A phenylalanine sits on a helix of the target, a bacterial STAS/SEC14 domain-containing protein, with a leucine one turn away and more phenylalanines along the same face. An 81-residue, three-helix minibinder was modelled against this surface. Every structure and binding outcome here is a prediction, with no laboratory measurement behind it.

Target sequence: MFEKLPESLGNVVGYKATGTLSDADYKKLIPELDSLINEKGEIGLLLDFEEFDGWSLKAAFDDFRFAFKHHKKVKKFALVGDKKWEEEMAKLAKIFVFADARFFETSKIEDAWEWLKEGSKE

Starting binder: SLENLSIDELLARAKRLVRYIKREQARLGAGSPEVTEILMPAYIELALVLGRIAYLIRESGENAEEREDAIYNEIEEEINQ

Co-folded model of the target and the binder:
């Protein structure tokens, strides 16, 4: 499931992913992100994958469709975690969205928030 | 490499990846960190294939959104089978 993080502010939003992400989890998340994009124009996004266990195939497909649809609207993307493949996913997001995507270890989550808010609309 | 593949070839590869992932999840069980780690290369390749398809469609013309939706619907049908 996704839980919105309290550090979210303005056009910077973050979520913690817990367990195996489902199609239903993305069907709740995507409208919230679409609404923020429509309101702010461009956003910074943090996903905390520390407790992430995987995707259903539908969930992964939903994630990839969202990334491609909105690749110019997500200006900064921070993936927070401690697994090797999570870093690889952040590199893929950078290629597809042409936005600045970075991986942060869980212990560096405050650096991720500072980076996302750097140069954002104040 | 994906750079030399046509959209039809990329779509066929995406469908093969979907079938592979479905078989492995059915065999290994979904939702564990170990299964996620095993299947992550396949998920990454699927993302790369989808990205290449989207790039080629958008580069090619005016009805890109309609064509892109049609391709995504084909792949989603494969997922739902």
């Amino acid at each position: 499931m996704f839980e919105k993080l309290p550090e979210s502010l303005g056009n910077v939003v973050g979520y913690k992913a817990t367990g195996t992400l489902s199609d239903a989890d993305y069907k709740k998340l995507i409208p919230e992100l679409d609404s923020l994009i429509n309101e702010k124009g461009e956003i910074g996004l943090l996903l905390d994958f520390e407790e992430f266990d995987g995707w259903s195939l539908k969930a992964a497909f939903d994630d990839f469709r969202f990334a491609f649809k909105h690749h110019k609207k997500v200006k900064k993307f921070a993936l927070v975690g401690d697994k090797k493949w999570e870093e690889e996913m952040a590199k893929l997001a950078k290629i597809f969205v042409f936005a600045d995507a970075r991986f942060f270890e869980t212990s560096k989550i405050e650096d991720a928030w500072e980076w996302l808010k750097e140069g954002s609309k104040e | 490499s994906l750079e030399n593949l046509s959209i039809d070839e990329l779509l066929a590869r995406a469908k093969r990846l979907v079938r592979y992932i479905k078989r492995e999840q059915a065999r290994l069980g979904a939702g564990s960190p170990e299964v996620t780690e095993i299947l992550m290369p396949a998920y990454i390749e699927l993302a790369l294939v989808l990205g290449r398809i989207a790039y080629l469609i958008r580069e090619s013309g005016e009805n890109a959104e309609e064509r892109e939706d049609a391709i995504y619907n084909e792949i989603e049908e494969e997922i739902n089978q």

At the start, binder helix 1 touched target L57, and helix 3 lay against that phenylalanine, F61, and the nearby K58 and R65. Helix 2 spanned the site, from the target's D53 loop and W85 past L92 and F64 to F68. Each candidate was made from, and compared with, the best design so far, which I call the template.

The first candidate combined I21V, M40V and I79L. Binder I21 had touched target L57, M40 had rested against W55 and W85, and I79 had met L57, K58 and F61. Predicted affinity decreased sharply. No reliable binding arrangement emerged, so there were no new contacts to interpret, and the loss could not be assigned to any one substitution.

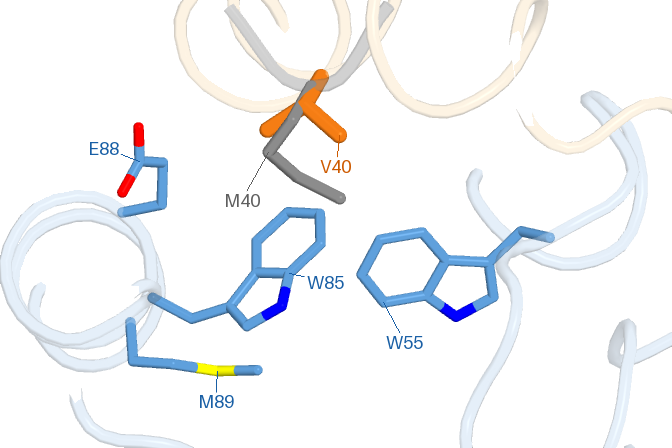
M40V near target W55, W85 and E88, with the old side chain in gray, the new one in orange and target residues in blue. Here and below, any dashes link polar atoms that lie close in one sampled model; the description keeps to bonds found in a majority of the models.

I79Y alone put an aromatic ring where the helix 3 isoleucine had contacted target L57, K58 and F61. This was a much poorer predicted binder. The tyrosine kept only L57, and binder K22 lost its contact with that leucine, although binder N73 gained a hydrogen bond to target R65. The long ring probably fitted this spot less well than a compact, branched side chain.

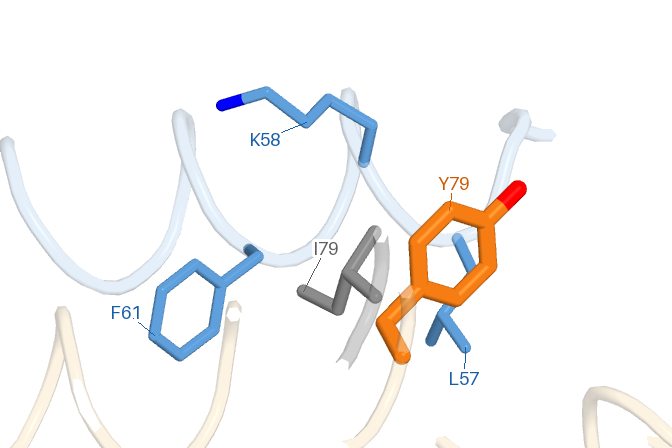
I79Y beside target L57, K58 and F61.

L46F enlarged a helix 2 leucine that had only grazed target L57 and F64. The substitution was computed to be favorable and entered the template. The phenylalanine made full contact with target L57, F61 and F64, suggesting that its ring filled hydrophobic space the leucine could hardly reach.

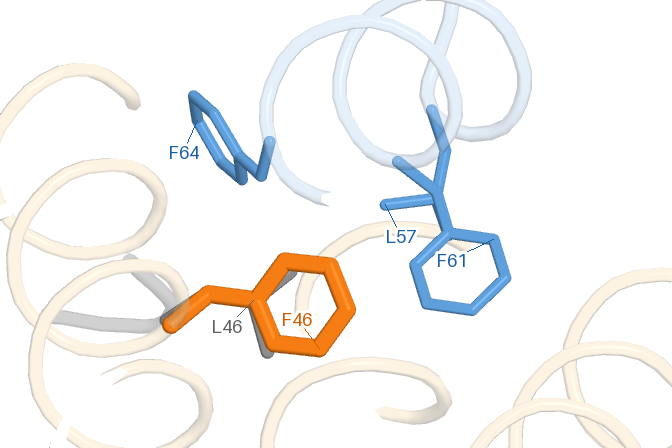
L46F with target L57, F61 and F64.

Next came P33V with F46Y. Binder P33, early in helix 2, had leaned on target D53, while F46 had faced L57, F61 and F64. The predicted effect was strongly negative. V33 scarcely reached D53 and Y46 lost F61, despite a new salt bridge from binder E76 to target K58. Burying a hydroxyl among nonpolar groups may have been costly, but removing the rigid proline could also have mattered.

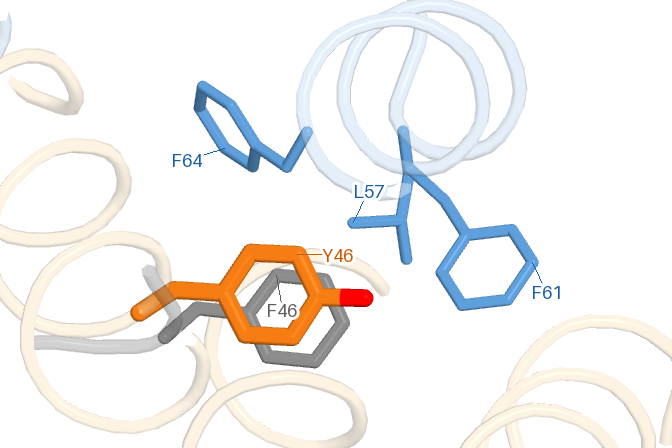
F46Y facing target L57, F61 and F64.

Another candidate carried I44Y, G51E and I79V. Binder I44 had contacted target E88, K91 and L92, G51 had lain at the edge of F68, and I79 had touched L57, K58 and F61. Predicted affinity decreased. Y44 traded target E88 for I95, E51 met target F68, I95 and F98, and V79 lost F61. A salt bridge from binder E37 to target K84 also disappeared. A carboxylate in greasy surroundings and reduced coverage of F61 were both plausible causes.

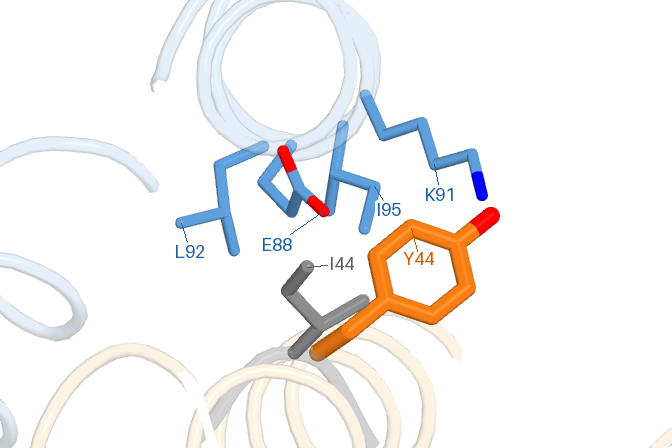
I44Y among target E88, K91, L92 and I95.

T36K replaced a helix 2 threonine that had nestled against target D53 and G54 and hydrogen-bonded to the D53 backbone. It was computed to be highly unfavorable. The lysine bonded to the backbone of target F52 instead and reached W85, while binder G31 lost its hydrogen bond to target T20 and binder P33 came off D53. The longer side chain seemed to have unseated this end of the binder.

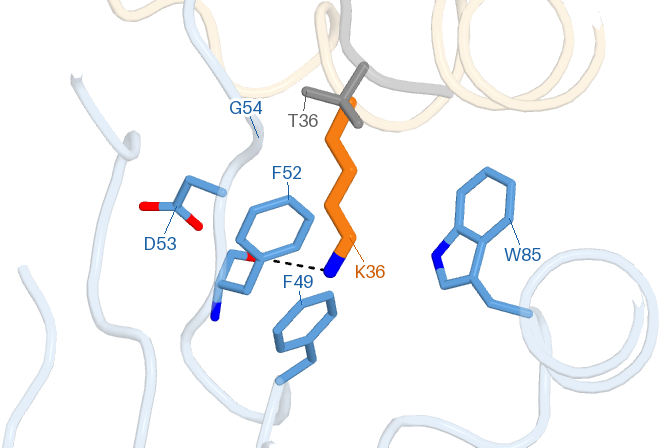
T36K near target F52, D53, G54 and W85.

T36N, M40F and E76Q were then tried together. Binder T36 had held the target's D53 loop, M40 had touched W55, W85 and E88, and E76 had lain against F61 while forming a salt bridge with R65. The result was a far poorer predicted binder. N36 kept the loop contacts and added a hydrogen bond to target T20, F40 kept the methionine's partners, and Q76 lost the salt bridge. That loss or crowding by the rigid ring may have contributed, though the contacts did not clearly explain so large a drop.

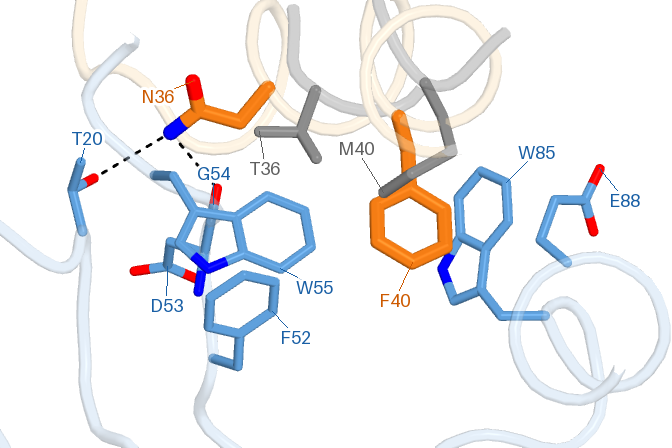
M40F and T36N with target T20, D53, W55 and W85.

Y72V shortened a helix 3 residue that had rested on target F61 and R65. Predicted affinity decreased steeply. The valine still touched both and added F68, but binder Y43 lost target L57, and binder R58 lost its hydrogen bond to the F68 backbone. The binder may have shifted to accommodate the small side chain, at a cost elsewhere.

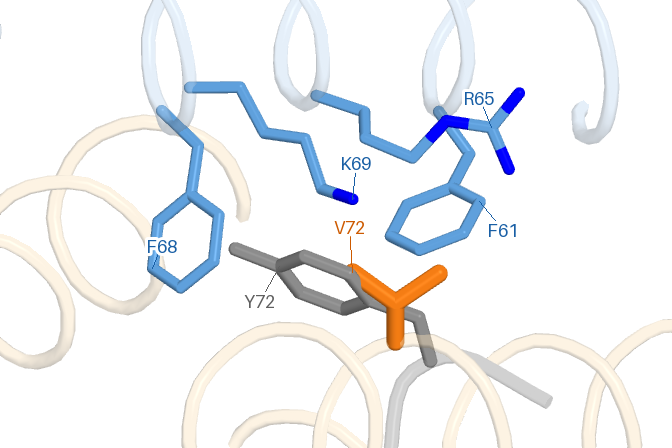
Y72V beside target F61, R65 and F68.

The following candidate brought together I21M, Y43F and I44L. Binder I21 had touched target L57, Y43 had contacted W55, L57 and A60 and hydrogen-bonded to the W55 backbone, and I44 had met E88, K91 and L92. The predicted effect was large and negative. M21 kept its contact, but F43 lost the hydrogen bond and L57, and L44 retained only L92. Binder G31, P33 and T36 also lost contacts with the target's loops. The tyrosine hydroxyl may have helped position this region, although it was not tested alone.

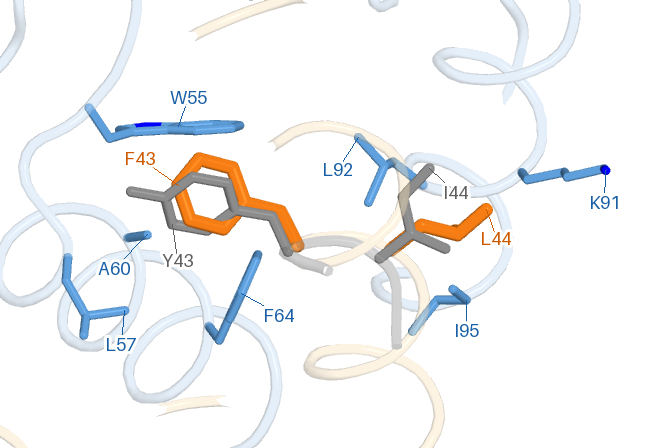
Y43F and I44L near target W55, L57, A60, K91 and L92.

Y72Q put a flexible, polar side chain in place of the tyrosine lying on target F61 and R65. This was computed to be unfavorable. Glutamine kept both partners, and binder E76 gained a salt bridge to target K58, so the contacts offered no obvious cause. An amide was probably a less suitable cover for F61 than a broad ring.

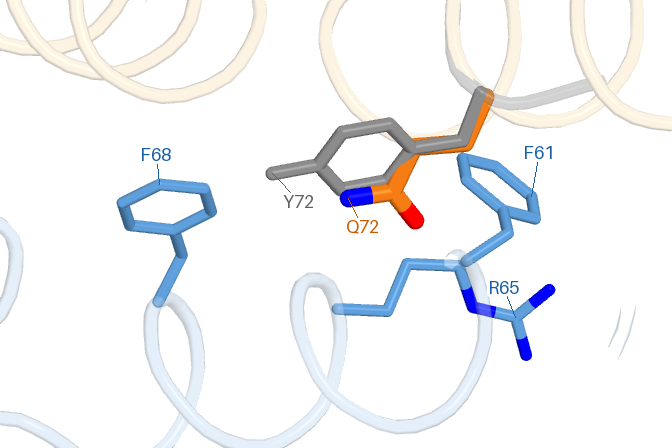
Y72Q with target F61, R65 and F68.

V49T was paired with Y72F. Binder V49, on helix 2, had made no consistent contact with the target, while Y72 had touched target F61 and R65. Predicted affinity increased, and both substitutions were carried forward. T49 stayed off the interface, F72 kept the tyrosine's partners, and binder N73 gained a hydrogen bond to R65, though binder E76 came near the similarly charged target D62. Keeping the ring without its hydroxyl plausibly suited this patch, but an indirect contribution from T49 could not be excluded.

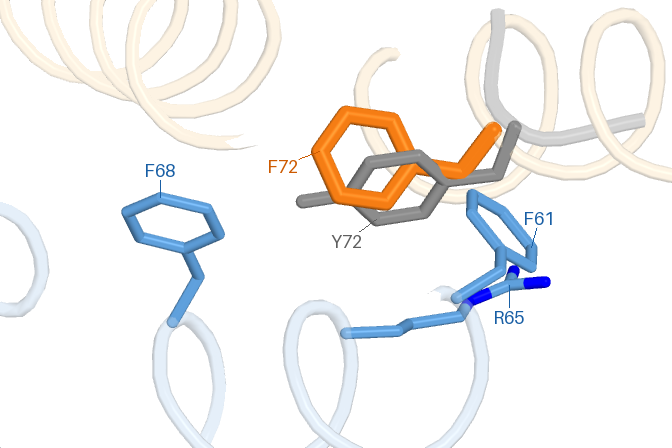
Y72F against target F61, R65 and F68.

G31P, E37L and A54V followed. The backbone of binder G31, in the loop before helix 2, had hydrogen-bonded to target T20. Binder E37 had just brushed target W85, and A54 had lacked a regular partner. This candidate was a better predicted binder and became the template. P31 rested on T20 in place of the hydrogen bond, L37 lay against target K84 and W85, V54 reached target F68, and binder A47 picked up target F96. Added nonpolar contact at both ends of helix 2 was the likely benefit, with each substitution's share unknown.

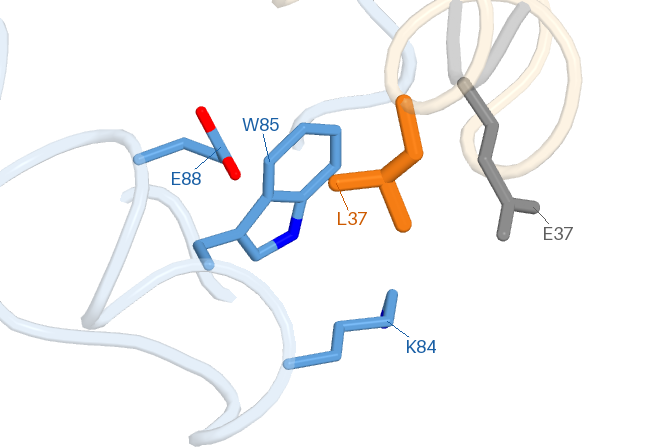
E37L near target K84, W85 and E88.

P31T and G51P changed the loop proline on target T20 and the helix 2 glycine that had skimmed target F68. Their predicted effect was negative. T31 touched target T20 and G54, and P51 met F68, I95 and F96. However, binder R58 lost its bond to the F68 backbone, and binder D69 and N73 lost their polar links to target R65. Proline within a helix disrupts backbone hydrogen bonding, so a distortion may have outweighed the new contacts.

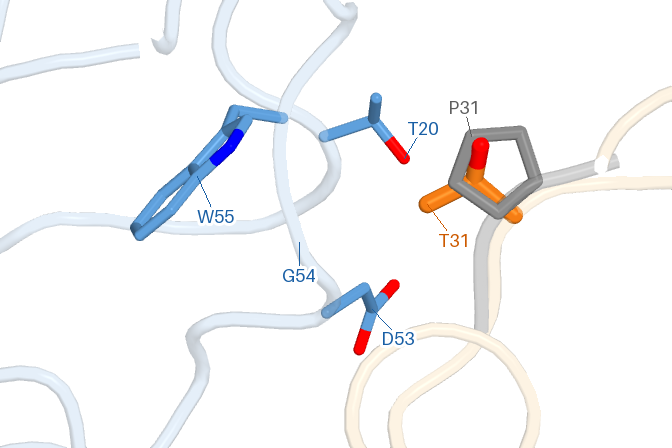
P31T beside target T20, D53 and G54.

V54R came with E76V. Binder V54 had touched target F68, and E76 had formed salt bridges with K58 and R65 while lying against F61 and near D62. The pair was computed to be unfavorable. R54 contacted F68 and took over the backbone hydrogen bond from binder R58, while V76 kept only F61. Binder F72 lost F68, and binder M40 exchanged target W85 for L92. Either the missing salt bridges or the rearrangement around F68 could have been responsible.

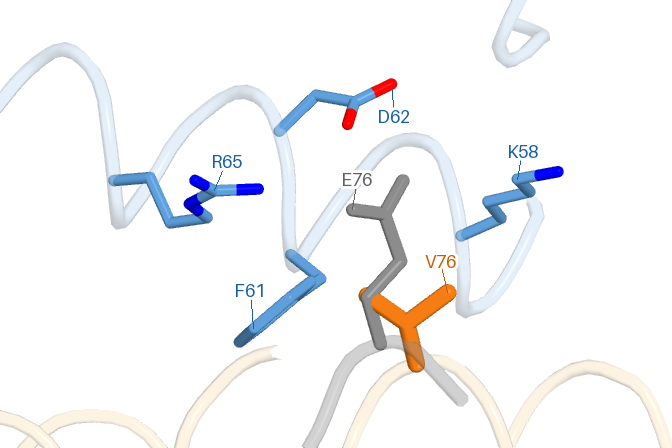
E76V among target K58, F61, D62 and R65.

E76K with N80D reversed the charge of that same glutamate between target K58 and R65 and replaced an asparagine that had hydrogen-bonded to K58. Predicted affinity was essentially unchanged, so the template stood. K76 kept only target F61, while D80 formed a salt bridge with K58. The new pairing, along with relief of the repulsion from target D62, may have offset the bridges that were lost.

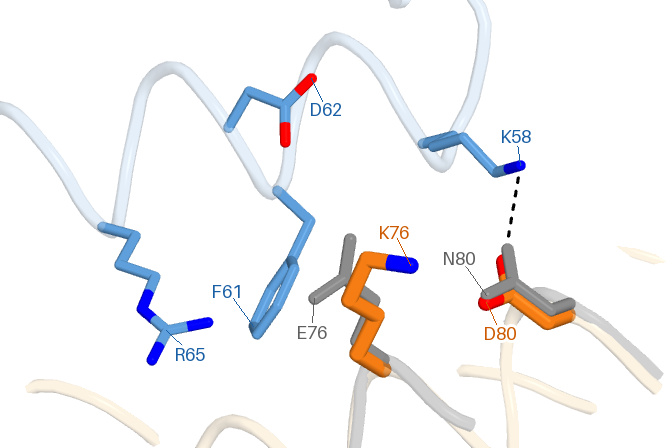
E76K and N80D with target K58, F61, D62 and R65.

I44L was tried alone, at a position that by then contacted only target L92. The predicted effect was neutral, and it was not adopted. Leucine touched target K91 and L92, while binder K22 lost target L57. The two isomers seemed interchangeable here, hinting that the earlier loss with I21M and Y43F came from those substitutions, though the template had since changed.

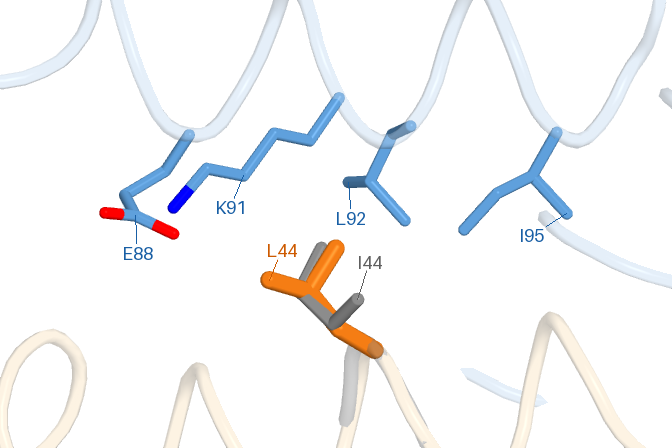
I44L near target K91, L92 and I95.

P31V replaced the loop proline resting on target T20. It was neither a better nor a poorer predicted binder, and proline stayed. Valine touched target T20 and G54, suggesting that a small nonpolar side chain could serve without the proline ring.

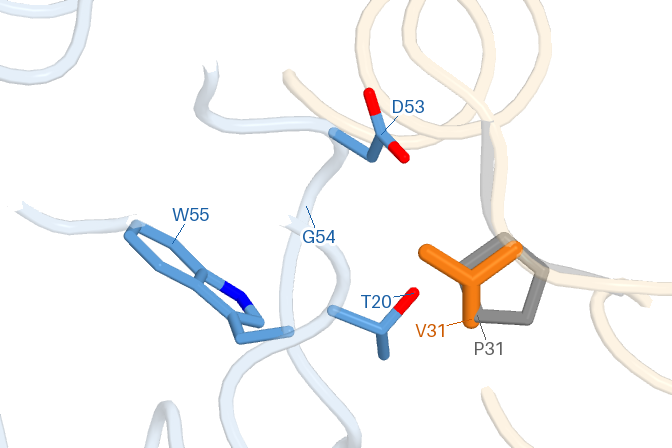
P31V with target T20, D53 and G54.

L37P, M40I and A47Q all fell on helix 2. Binder L37 had contacted target K84 and W85, M40 had met W85 and E88, and A47 had sat among F64, I95 and F96. Together they were computed to be strongly unfavorable. P37 and I40 kept only W85, and Q47 only F64. The glutamine was probably too large and polar for the alanine's niche, and the proline may also have strained the helix.

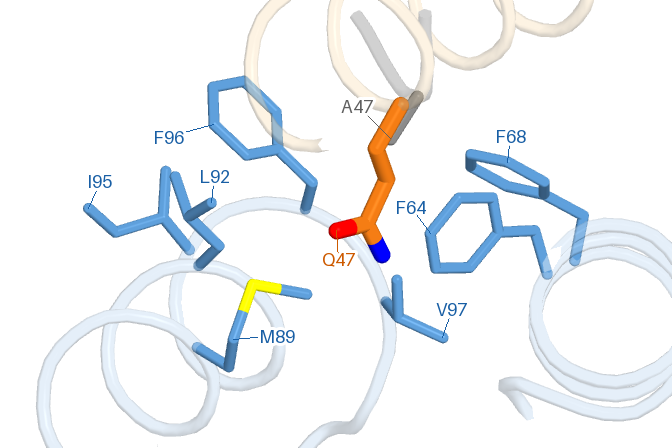
A47Q among target F64, L92, I95 and F96.

F72L and I75V trimmed helix 3, where F72 had touched target F61, R65 and F68 and I75 had touched F61. Predicted affinity held about level, and the template was retained. Both new residues still reached F61, and L72 kept R65 but lost F68, while binder K22 lost target L57. Somewhat smaller hydrophobic residues apparently covered this patch adequately.

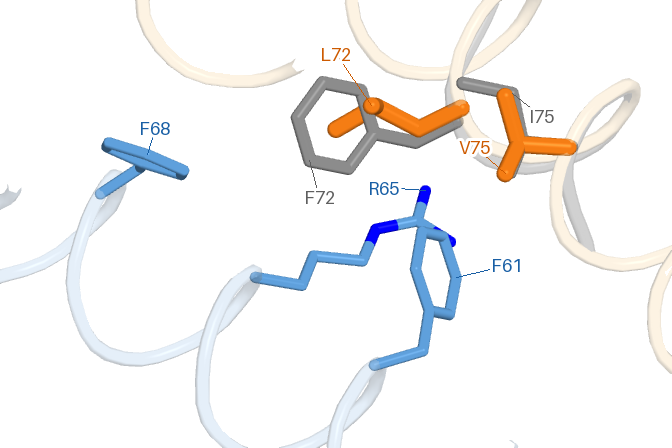
F72L and I75V beside target F61, R65 and F68.

The best design overall carried G31P, E37L, L46F, V49T, A54V and Y72F. It was a far better predicted binder than the starting design, with a confidently modelled interface.

Final binder: SLENLSIDELLARAKRLVRYIKREQARLGAPSPEVTLILMPAYIEFALTLGRIVYLIRESGENAEEREDAIFNEIEEEINQ

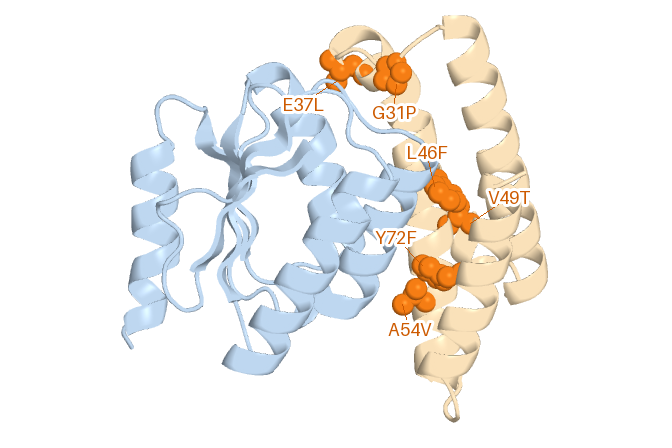
The whole final complex, with the target in pale blue, the binder in pale orange and side chains that differ from the start as orange spheres.

The predictions favored broad hydrophobic coverage of target L57, F61, F64 and F68. Phenylalanine at binder position 46 had the clearest support, as the only improvement made by a single substitution. Around it, binder V18, I21, L50, I75 and I79 covered the same face, with isoleucine much preferred to tyrosine at 79. Position 72 did best with phenylalanine, or leucine alongside I75V, and poorly with valine or glutamine. Binder L37 against target W85, V54 against F68 and P31 against T20 were favored as a group. Valine served about as well at 31, as did leucine in place of isoleucine at 44.

Around that core, the preferred models kept a short hydrogen-bonding residue, binder T36, at the target's D53 backbone, with binder M40 on W85 and Y43 beside W55. Binder R58 bonded to the target's F68 backbone, and every candidate seen to lose that bond was a poorer predicted binder. Acidic and amide side chains at binder 69, 73, 76 and 80 complemented target K58 and R65, with some room to rearrange the charges.

The predictions argued directly against a long lysine at binder 36 and a bulky tyrosine at 79. Less certainly, because these substitutions came in combinations, they also argued against proline at 37 or 51 within helix 2, and against polar or charged groups at 46, 47 or 51, where the binder faced the target's phenylalanines.